# Reading a binder interface on phosphopantetheine adenylyltransferase, edit by edit

Target, bacterial phosphopantetheine adenylyltransferase (possibly one domain of it): MSVNRRIAVYPGTFDPITLGHIDVLRRAGHIFDHVMVAVAPSDSKSPWFSLDERLAMAREACSDLPNVSVETLSGLTAEFARSRGAAVIIRGLRKFSDFEFEFDLAHANRLLAPEIETVVLMPSKEQFVTSSSFVKDIARHRIAAAADFVPPCVMPRLKAKMATLSK
Starting binder, a 68-residue minibinder: SFKVKELTLEEVLEYFEEDFMEEAEEIRENGEDSEEALEEAEEKFEKFKEKMKLAFDNGDMKFIMFLN

Co-folded model of the target and the binder:
Amino acid sequence: MSVNRRIAVYPGTFDPITLGHIDVLRRAGHIFDHVMVAVAPSDSKSPWFSLDERLAMAREACSDLPNVSVETLSGLTAEFARSRGAAVIIRGLRKFSDFEFEFDLAHANRLLAPEIETVVLMPSKEQFVTSSSFVKDIARHRIAAAADFVPPCVMPRLKAKMATLSK
Amino acid sequence: SFKVKELTLEEVLEYFEEDFMEEAEEIRENGEDSEEALEEAEEKFEKFKEKMKLAFDNGDMKFIMFLN
Repeated sequence: MSVNRRIAVYPGTFDPITLGHIDVLRRAGHIFDHVMVAVAPSDSKSPWFSLDERLAMAREACSDLPNVSVETLSGLTAEFARSRGAAVIIRGLRKFSDFEFEFDLAHANRLLAPEIETVVLMPSKEQFVTSSSFVKDIARHRIAAAADFVPPCVMPRLKAKMATLSK
Repeated sequence: SFKVKELTLEEVLEYFEEDFMEEAEEIRENGEDSEEALEEAEEKFEKFKEKMKLAFDNGDMKFIMFLN
């Protein structure tokens, strides 16, 4: 680790956390001294998992990442990041159609906390980036195939969820 | 160690132009006579490019790619 105490916040719903998220966290851990996973209590709509379930899965999935912690995101992301002494908010962008939302979010965060920078981490074209939505689609068609895209701790919870949804 | 690259505006636009071209080809290949759907996709991509230029002009965001 460098002597620079750079902290980054990685906010999201993580419903559930995926190997795509873990890949981002591993890579970010080589850039920042600490990465804080900030799990949003509410989401845009209809989460499969409760906040407590999403926190548990994220904590278990990140347990062997020494410079990563997991917390509930309280309040506005920019103010949360400021309260934690973060210099950076990490975002992902997979499709150009999602950029309007990310731009509005980054602009609002800059107005609230201008000292904190939004950094968008882009996958190389050679990388497949697994999203929560992709995992949900796989699970609906064939739950066993989801194992390749999620941390092991997610599979039991995903199977339990599918048992209730398919009935 | 990981290698990282901070992307320029042009590099970000090229990254997503490939995705747009794949979307446009899928519209044509479906055999649907949907000139409106293709025009709508093109308009969305043009709006995306204009907003990306604004993001770079404002200095509000950095785009970083991991190369490993």

The target is an enzyme of coenzyme A biosynthesis. All structures and outcomes here come from computation; nothing has been measured at the bench.

The site on the target has three parts. One is a helix whose exposed face carries Phe96, Phe99 and Phe103, with Glu100, Ala106, His107 and Arg110 nearby. Beside it runs an edge strand, Glu117 to Pro123. At the margins sit Arg27, His30 and Ile31 on one side, and the loop residues Leu93, Arg94, Lys95 and Lys125 on another.

The starting binder meets this surface with two helices and a strand. Its helix 1 covers the loops and Phe96, its helix 2 lies along the phenylalanines, and its strand 2 pairs with the target's edge strand through backbone hydrogen bonds. Each variant below carries two edits to the running best, so an outcome belongs to the pair unless something separates them.

## F16E and M52V

Q: In the binder's helix 1, Phe16 sits against the target's Leu93, Lys95, Phe96 and Met122. In helix 2, Met52 touches Phe99. What happens when Phe16 becomes glutamate and Met52 becomes the shorter valine?

A: The variant is predicted to bind about as well as the running best, which stays as it is. Glu16 keeps contact with Lys95 and Phe96 and hydrogen-bonds to the backbone of Phe96, while Val52 shifts to Phe103. A negative charge near Lys95 may offset the lost greasy contact.

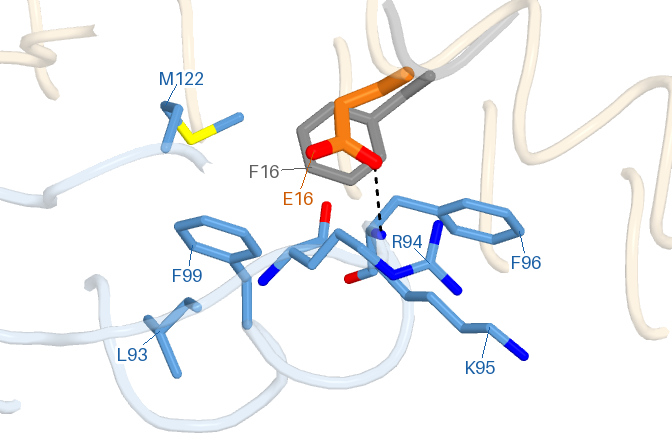
Close-up of F16E, with the old side chain gray, the new one orange, and the target's Leu93, Arg94, Lys95, Phe96, Phe99 and Met122 blue. In every panel, a dashed line is a polar contact in that particular model; only those that persist from model to model count as bonds in the text.

## L7E and K51P

Q: Binder Leu7, in a loop, rests on the target's Met122. Lys51, in helix 2, lies along Phe99 and Phe103 and forms a salt bridge with Glu100. How does the design fare with glutamate at 7 and proline at 51?

A: It is less likely to bind, by the model, and the running best is kept. Glu7 still reaches Met122, but Pro51 holds only Phe103, and the salt bridge is gone. Proline generally fits poorly inside a helix, which may be part of the cost; the pair does not show which edit matters more.

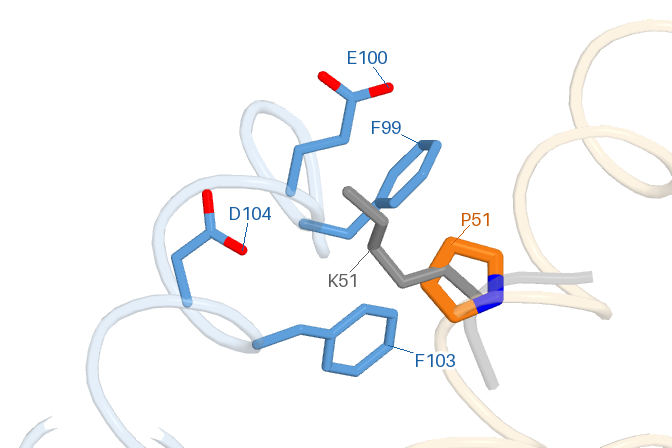
Close-up of K51P, with the target's Phe99, Glu100, Phe103 and Asp104 drawn.

## G59A and I64L

Q: Gly59 is in the binder's loop before strand 2 and has only marginal contact with the target's Arg110. Ile64, within strand 2, lies against Val119 and Leu121 while its backbone bonds to Val120 and Met122. Do alanine at 59 and leucine at 64 change much?

A: No real difference is predicted, so the running best stands. Leu64 repeats the contacts of Ile64, backbone bonds included, and Ala59 remains marginal. Leucine and isoleucine are similar in size and greasiness, which probably explains the tie.

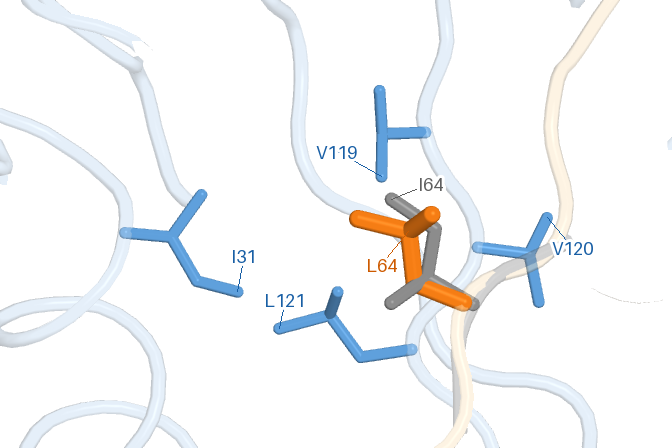
Close-up of I64L, with the target's Ile31, Val119, Val120 and Leu121 drawn.

## F48W and F66Y

Q: Phe48 in the binder's helix 2 lies against the target's Phe96 and Phe99. Phe66 in strand 2 covers Arg27, Ile31 and Leu121. Suppose both stay aromatic but gain a polar group, as tryptophan and tyrosine. Better, worse or level?

A: Level, as far as the model can tell, and the running best is unchanged. Trp48 keeps both phenylalanines, adds Phe103 and hydrogen-bonds to the backbone of Phe96. Tyr66 gives up Ile31 for Met122. Keeping a broad ring at each position likely preserves most of what was there.

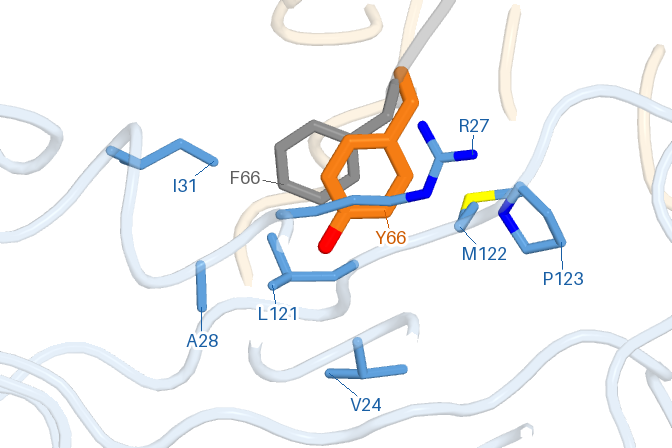
Close-up of F66Y, with the target's Val24, Arg27, Ala28, Ile31, Leu121, Met122 and Pro123 drawn.

## D19L and F63Y

Q: Asp19, on the binder's helix 1, lies near the target's Arg94 and Lys125 without firm contact. Phe63, in strand 2, fills a space beside Phe99, Val120 and Met122. What follows from leucine at 19 and tyrosine at 63?

A: The variant is predicted to bind much more weakly, and it is set aside. Leu19 now touches Lys125, but Tyr15 and Glu18 both lose their contacts with that lysine. Tyr63 keeps Phe99 and Val120 and loses Met122. The added hydroxyl may sit badly among greasy neighbors, though the contacts alone hardly account for so large a drop.

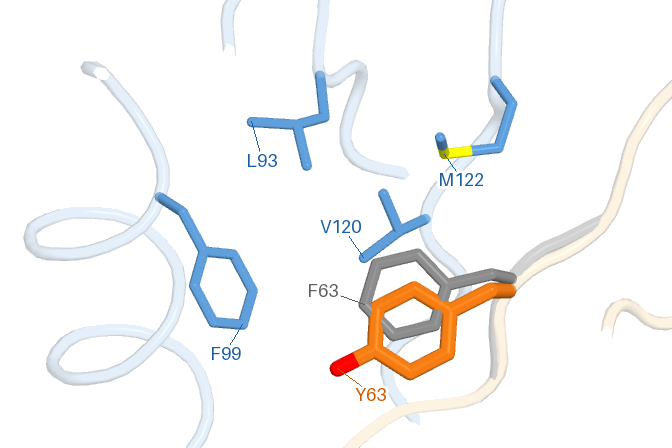
Close-up of F63Y, with the target's Leu93, Phe99, Val120 and Met122 drawn.

## Y15F and F16K

Q: Tyr15, on the binder's helix 1, touches the target's Met122 and Lys125. Its side chain hydrogen-bonds to the backbone of Pro123, and its own backbone bonds to Lys125. Next to it, Phe16 covers Leu93, Lys95, Phe96 and Met122. Can phenylalanine at 15 and lysine at 16 stand in?

A: Not by this prediction: the pair is expected to impair binding, and the running best remains. Phe15 keeps only Met122. Lys16 hydrogen-bonds to the backbone of Leu93 and Arg94 but loses the greasy contacts. A positive charge close to Arg94 and Lys95 is a plausible handicap, one that glutamate at 16 would not share.

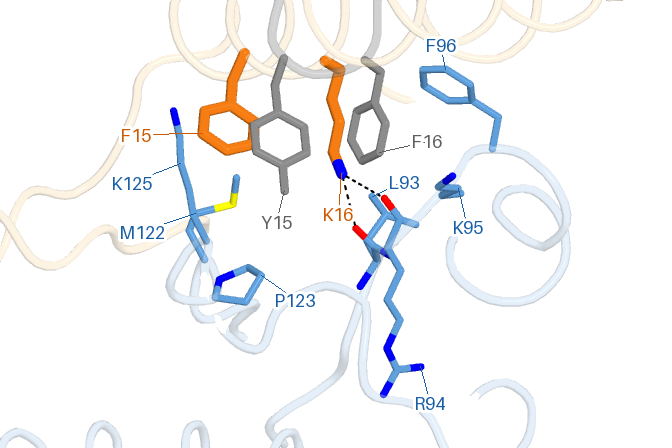
Close-up of F16K and Y15F, with the target's Leu93, Arg94, Lys95, Phe96, Met122, Pro123 and Lys125 drawn.

## F45W and L54M

Q: In the binder's helix 2, Phe45 meets the target's Phe96 and Leu54 meets Phe103. Would a larger ring at 45 and a more flexible chain at 54 shift the balance?

A: Hardly at all, by the model, and the running best carries on. Trp45 still meets Phe96 and Met54 still meets Phe103; the one listed loss is Lys51's contact with Glu100. Both swaps keep the side chains large and mostly greasy, which suits phenylalanine partners.

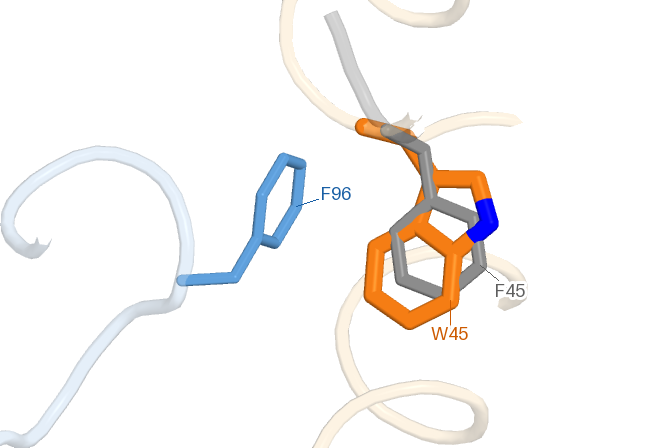
Close-up of F45W, with the target's Phe96 drawn.

## F48V and K62M

Q: Phe48 lies against the target's Phe96 and Phe99. Lys62, at the start of the binder's strand 2, forms a salt bridge with Glu117, while its backbone bonds to Thr118 and Val120. What if 48 loses its ring and 62 loses its charge?

A: The prediction is again roughly even, and the running best is retained. Val48 still touches both phenylalanines. Met62 gives up the salt bridge, adds Val119 and keeps the backbone bonds. That intact strand pairing may be why losing the charge costs little here.

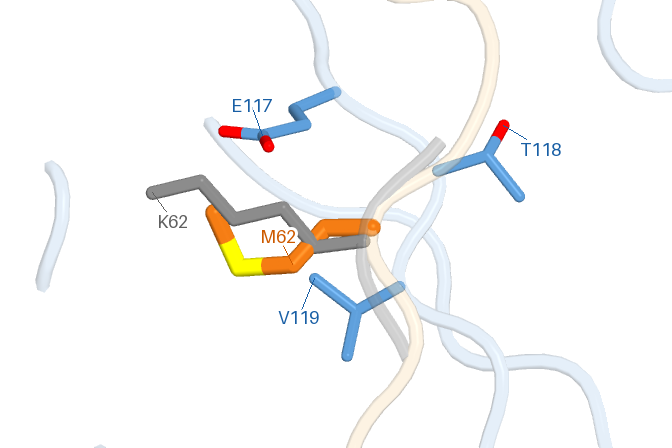
Close-up of K62M, with the target's Glu117, Thr118 and Val119 drawn.

## F2Y and D60L

Q: Phe2, near the binder's N-terminus, covers the target's Arg27 and His30. Asp60, in the loop before strand 2, forms a salt bridge with Arg110. Consider tyrosine at 2, and leucine at 60 in place of the charge. Which way does the prediction move?

A: Upward: the variant is predicted to improve binding and becomes the running best. Tyr2 keeps the same two contacts. Leu60 trades the salt bridge for contact with Phe103, Ala106, His107 and Arg110. Burying a greasy side chain against this largely nonpolar patch is a likely contributor, although the edits are not tested apart.

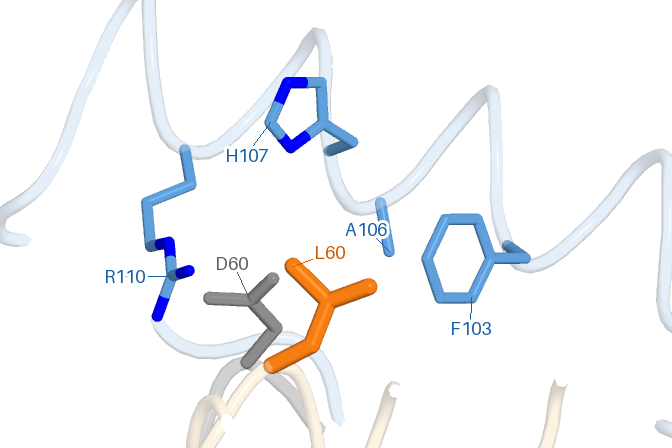
Close-up of D60L, with the target's Phe103, Ala106, His107 and Arg110 drawn.

## Y15R and M52F

Q: With Tyr2 and Leu60 now in place, Tyr15 still touches the target's Met122 and Lys125 and hydrogen-bonds to the backbone of Pro123. Met52 still touches Phe99. How well do arginine at 15 and phenylalanine at 52 serve?

A: Poorly: the variant is far less likely to bind, by the model, and is not carried forward. Arg15 keeps Met122 and the bond to Pro123 but loses Lys125, and Phe52 keeps Phe99. Arginine and lysine repel each other, a probable part of the problem, yet the size of the fall exceeds what the contacts explain.

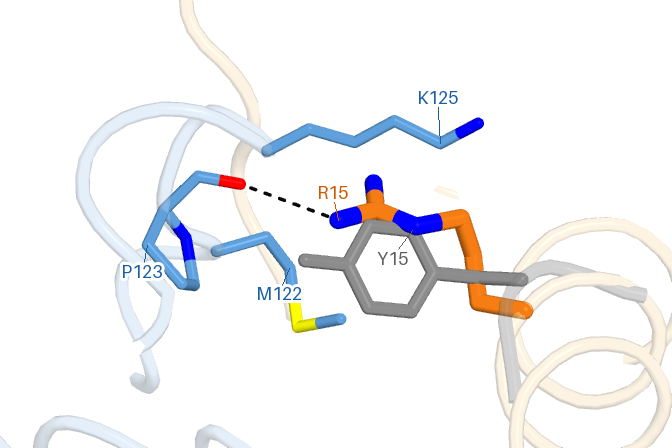
Close-up of Y15R, with the target's Met122, Pro123 and Lys125 drawn.

## Y2Q and F16S

Q: Tyr2 covers the target's Arg27 and His30, and Phe16 covers Leu93, Lys95, Phe96 and Met122. Both are aromatic. What remains if they become glutamine and serine?

A: Much less, it seems: binding is predicted to be far weaker, and the running best holds. Gln2 reaches only His30, and Ser16 only Phe96. Binder Phe45 also loses Phe96. Serine is too small to cover what phenylalanine covered and brings no charge to compensate, so lost surface is a reasonable suspect at 16.

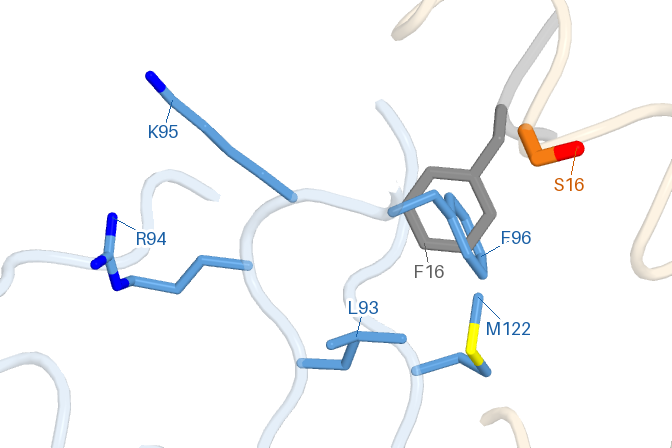
Close-up of F16S, with the target's Leu93, Arg94, Lys95, Phe96 and Met122 drawn.

## F63L and N68E

Q: Phe63 in the binder's strand 2 now touches the target's Phe99 and Val120. Asn68, at the C-terminus, makes only slight contact with Arg27. Does leucine at 63, paired with glutamate at 68, help or hurt?

A: Neither, to any clear degree, so the running best is unchanged. Leu63 exchanges Phe99 for Met122, and Glu68 gains a salt bridge with Arg27. Leucine is smaller than phenylalanine but just as nonpolar, which may be enough for this spot. The new salt bridge brings no visible gain.

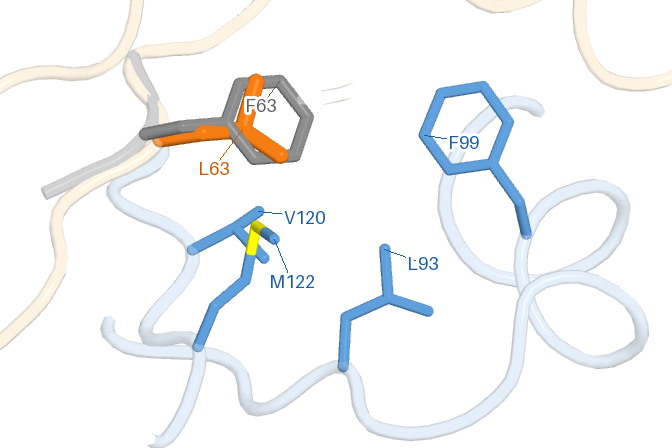
Close-up of F63L, with the target's Leu93, Phe99, Val120 and Met122 drawn.

## Y15P and I64K

Q: Tyr15 holds the target's Met122, Lys125 and the backbone of Pro123 from helix 1. Ile64 lies on Val119 and Leu121 from strand 2. What becomes of the interface with proline at 15 and lysine at 64?

A: Binding is predicted to be much weaker, and the variant is dropped. Pro15 has no steady contact with the target. Lys64 keeps Val119 and the backbone bonds to Val120 and Met122 but loses Leu121. Proline's poor fit within a helix and lysine's charge beside greasy residues are both credible causes, and they cannot be separated.

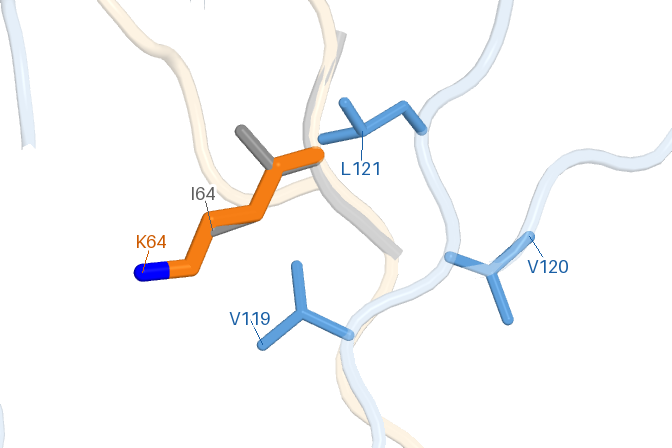
Close-up of I64K, with the target's Val119, Val120 and Leu121 drawn.

## A41P and M61Y

Q: Ala41, in the binder's helix 2, only grazes the target's Phe96. Met61, in the loop beside strand 2, touches Phe99 and Thr118. Is the design better off with proline at 41 and the larger tyrosine at 61?

A: Far from it, by the model: binding is predicted to be much weaker, and the running best stays. Yet Tyr61 adds Glu102, Ala106 and Val120 and hydrogen-bonds to the backbone of Glu102. These richer contacts do not explain the result. Proline inside helix 2 may carry a cost that a contact list misses.

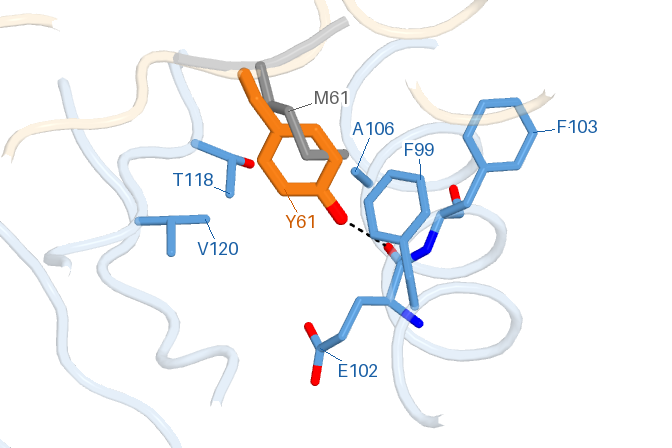
Close-up of M61Y, with the target's Phe99, Glu102, Phe103, Ala106, Thr118 and Val120 drawn.

## L60S and M65N

Q: Leu60 reaches the target's Phe103, Ala106, His107 and Arg110. Met65, in the binder's strand 2, touches Met122. Both are greasy. How does the design respond to serine at 60 and asparagine at 65?

A: It is predicted to bind more weakly, and the running best is kept. Ser60 has only faint contact with Ala106, Arg110 and Thr118, while Asn65 still touches Met122. Serine's short, polar side chain probably leaves the patch around Phe103 uncovered, though Asn65 may share the blame.

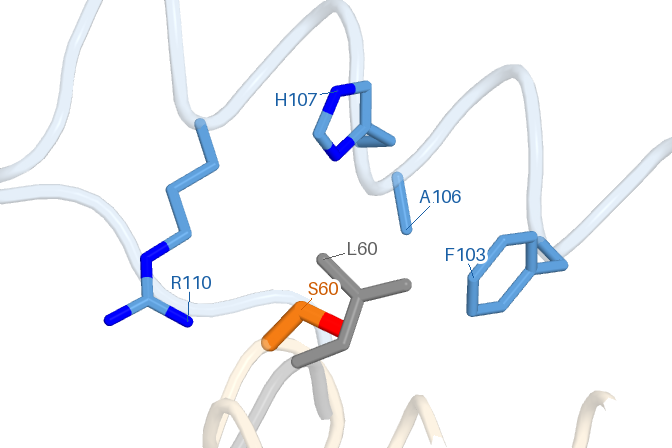
Close-up of L60S, with the target's Phe103, Ala106, His107 and Arg110 drawn.

## F48H and L54I

Q: Phe48 lies between the target's Phe96 and Phe99, and Leu54 meets Phe103. Tryptophan and valine at 48 each came out level. Would histidine, alongside isoleucine at 54, do the same?

A: This time the pair is expected to impair binding, and the running best is unaltered. His48 hydrogen-bonds to the backbone of Phe96 and touches Phe96 and Ser97, but loses Phe99. Ile54 keeps Phe103. Histidine is more polar than the other residues tried at 48, which could explain why it does less well there.

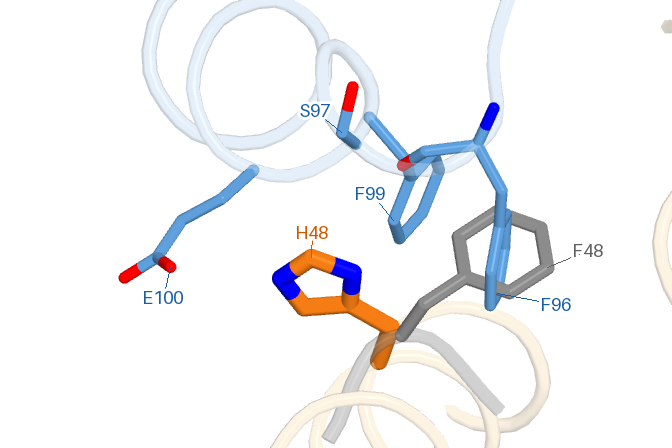
Close-up of F48H, with the target's Phe96, Ser97, Phe99 and Glu100 drawn.

## M52L and K62W

Q: Met52 touches the target's Phe99. Lys62 pairs its charge with Glu117, and its backbone bonds to Thr118 and Val120. What do leucine at 52 and tryptophan at 62 do to the prediction?

A: Very little; the variant comes out about even and the running best continues. Leu52 keeps Phe99. Trp62 still touches Glu117, with a hydrogen bond replacing the salt bridge, and the backbone bonds survive. As with methionine at 62, the unbroken strand pairing may soften the loss of charge.

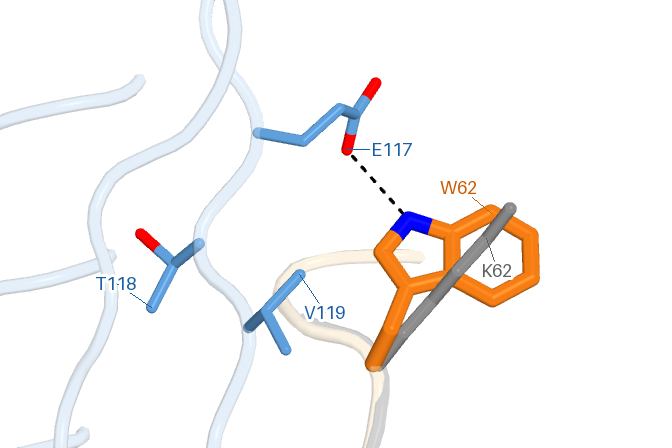
Close-up of K62W, with the target's Glu117, Thr118 and Val119 drawn.

## K51L and K62R

Q: Lys51 lies along the target's Phe99 and Phe103 and forms a salt bridge with Glu100. Lys62 forms one with Glu117. Now 51 becomes greasy leucine, while 62 keeps its charge as arginine. Where does that leave the design?

A: Ahead: the variant is predicted to bind more tightly and becomes the running best. Leu51 still touches Phe99, Glu100 and Phe103, and binder Lys47 takes up a salt bridge with Glu100. Arg62 keeps its salt bridge and backbone bonds. A nonpolar side chain between two phenylalanines is a sensible reason, but the gain belongs to the pair.

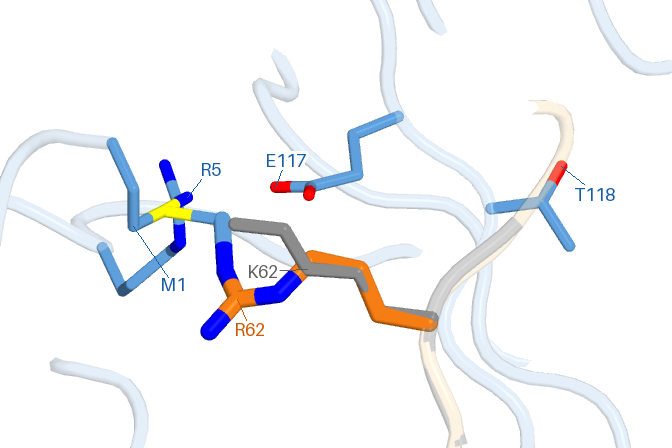
Close-up of K62R, with the target's Met1, Arg5, Glu117 and Thr118 drawn.

## F20Y and F66V

Q: Phe20, on the binder's helix 1, meets the target's Phe96. Phe66, near the end of strand 2, covers Arg27, Ile31 and Leu121, and its backbone bonds to Met122. Can tyrosine at 20 and the much smaller valine at 66 match them?

A: They do, nearly enough: no clear change is predicted, and the running best remains. Tyr20 keeps Phe96. Val66 holds Arg27 and Ile31 and adds His30, but loses Leu121 and the bond to Met122. Valine is still nonpolar, which may be what this edge mainly asks for.

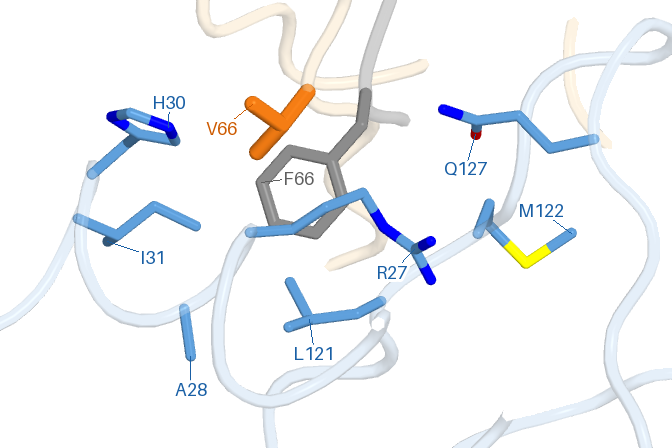
Close-up of F66V, with the target's Arg27, Ala28, His30, Ile31, Leu121, Met122 and Gln127 drawn.

## The best design

The overall best is the starting binder with F2Y, D60L, K51L and K62R, and it is predicted to bind better than the start.

Final binder: SYKVKELTLEEVLEYFEEDFMEEAEEIRENGEDSEEALEEAEEKFEKFKELMKLAFDNGLMRFIMFLN

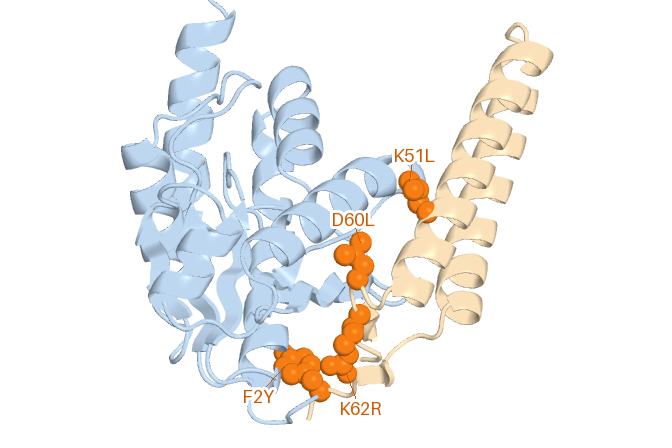
The whole final complex, with the target pale blue, the binder pale orange, and the side chains that differ from the start shown as orange spheres.

## What this target wants from a binder

The predictions favor a greasy surface against the target's Phe96, Phe99 and Phe103. Binder positions 45, 48, 51, 52, 54 and 60 supply it. Leucine at 51 and at 60 appears in the two improved pairs, and serine at 60 in a weaker one. Position 48 accepts tryptophan or valine but seems less suited to histidine.

Along the target's edge strand, the binder's strand 2 should keep its backbone pairing. Position 64 suits isoleucine or leucine, and lysine there appears only in a much weaker pair. Position 63 tolerates leucine, while tyrosine falls in a poor pair. Position 62 is forgiving, with arginine opposite Glu117 the favored choice.

On helix 1, Tyr15 looks worth keeping: phenylalanine, arginine and proline all come with losses, though always beside another edit. Phenylalanine at 16 is a safe choice. Glutamate holds level there, while lysine and serine belong to weaker pairs. At position 2, an aromatic residue over Arg27 and His30 is the better-supported option.

The predictions advise against proline within the helices, extra positive charge near Arg94, Lys95 and Lys125, and small polar residues where a broad greasy one has been. They also warn against counting contacts: tyrosine at 61 gains several, and its variant still falls far behind. Since every variant pairs two edits, these are leanings to test one at a time, not settled rules.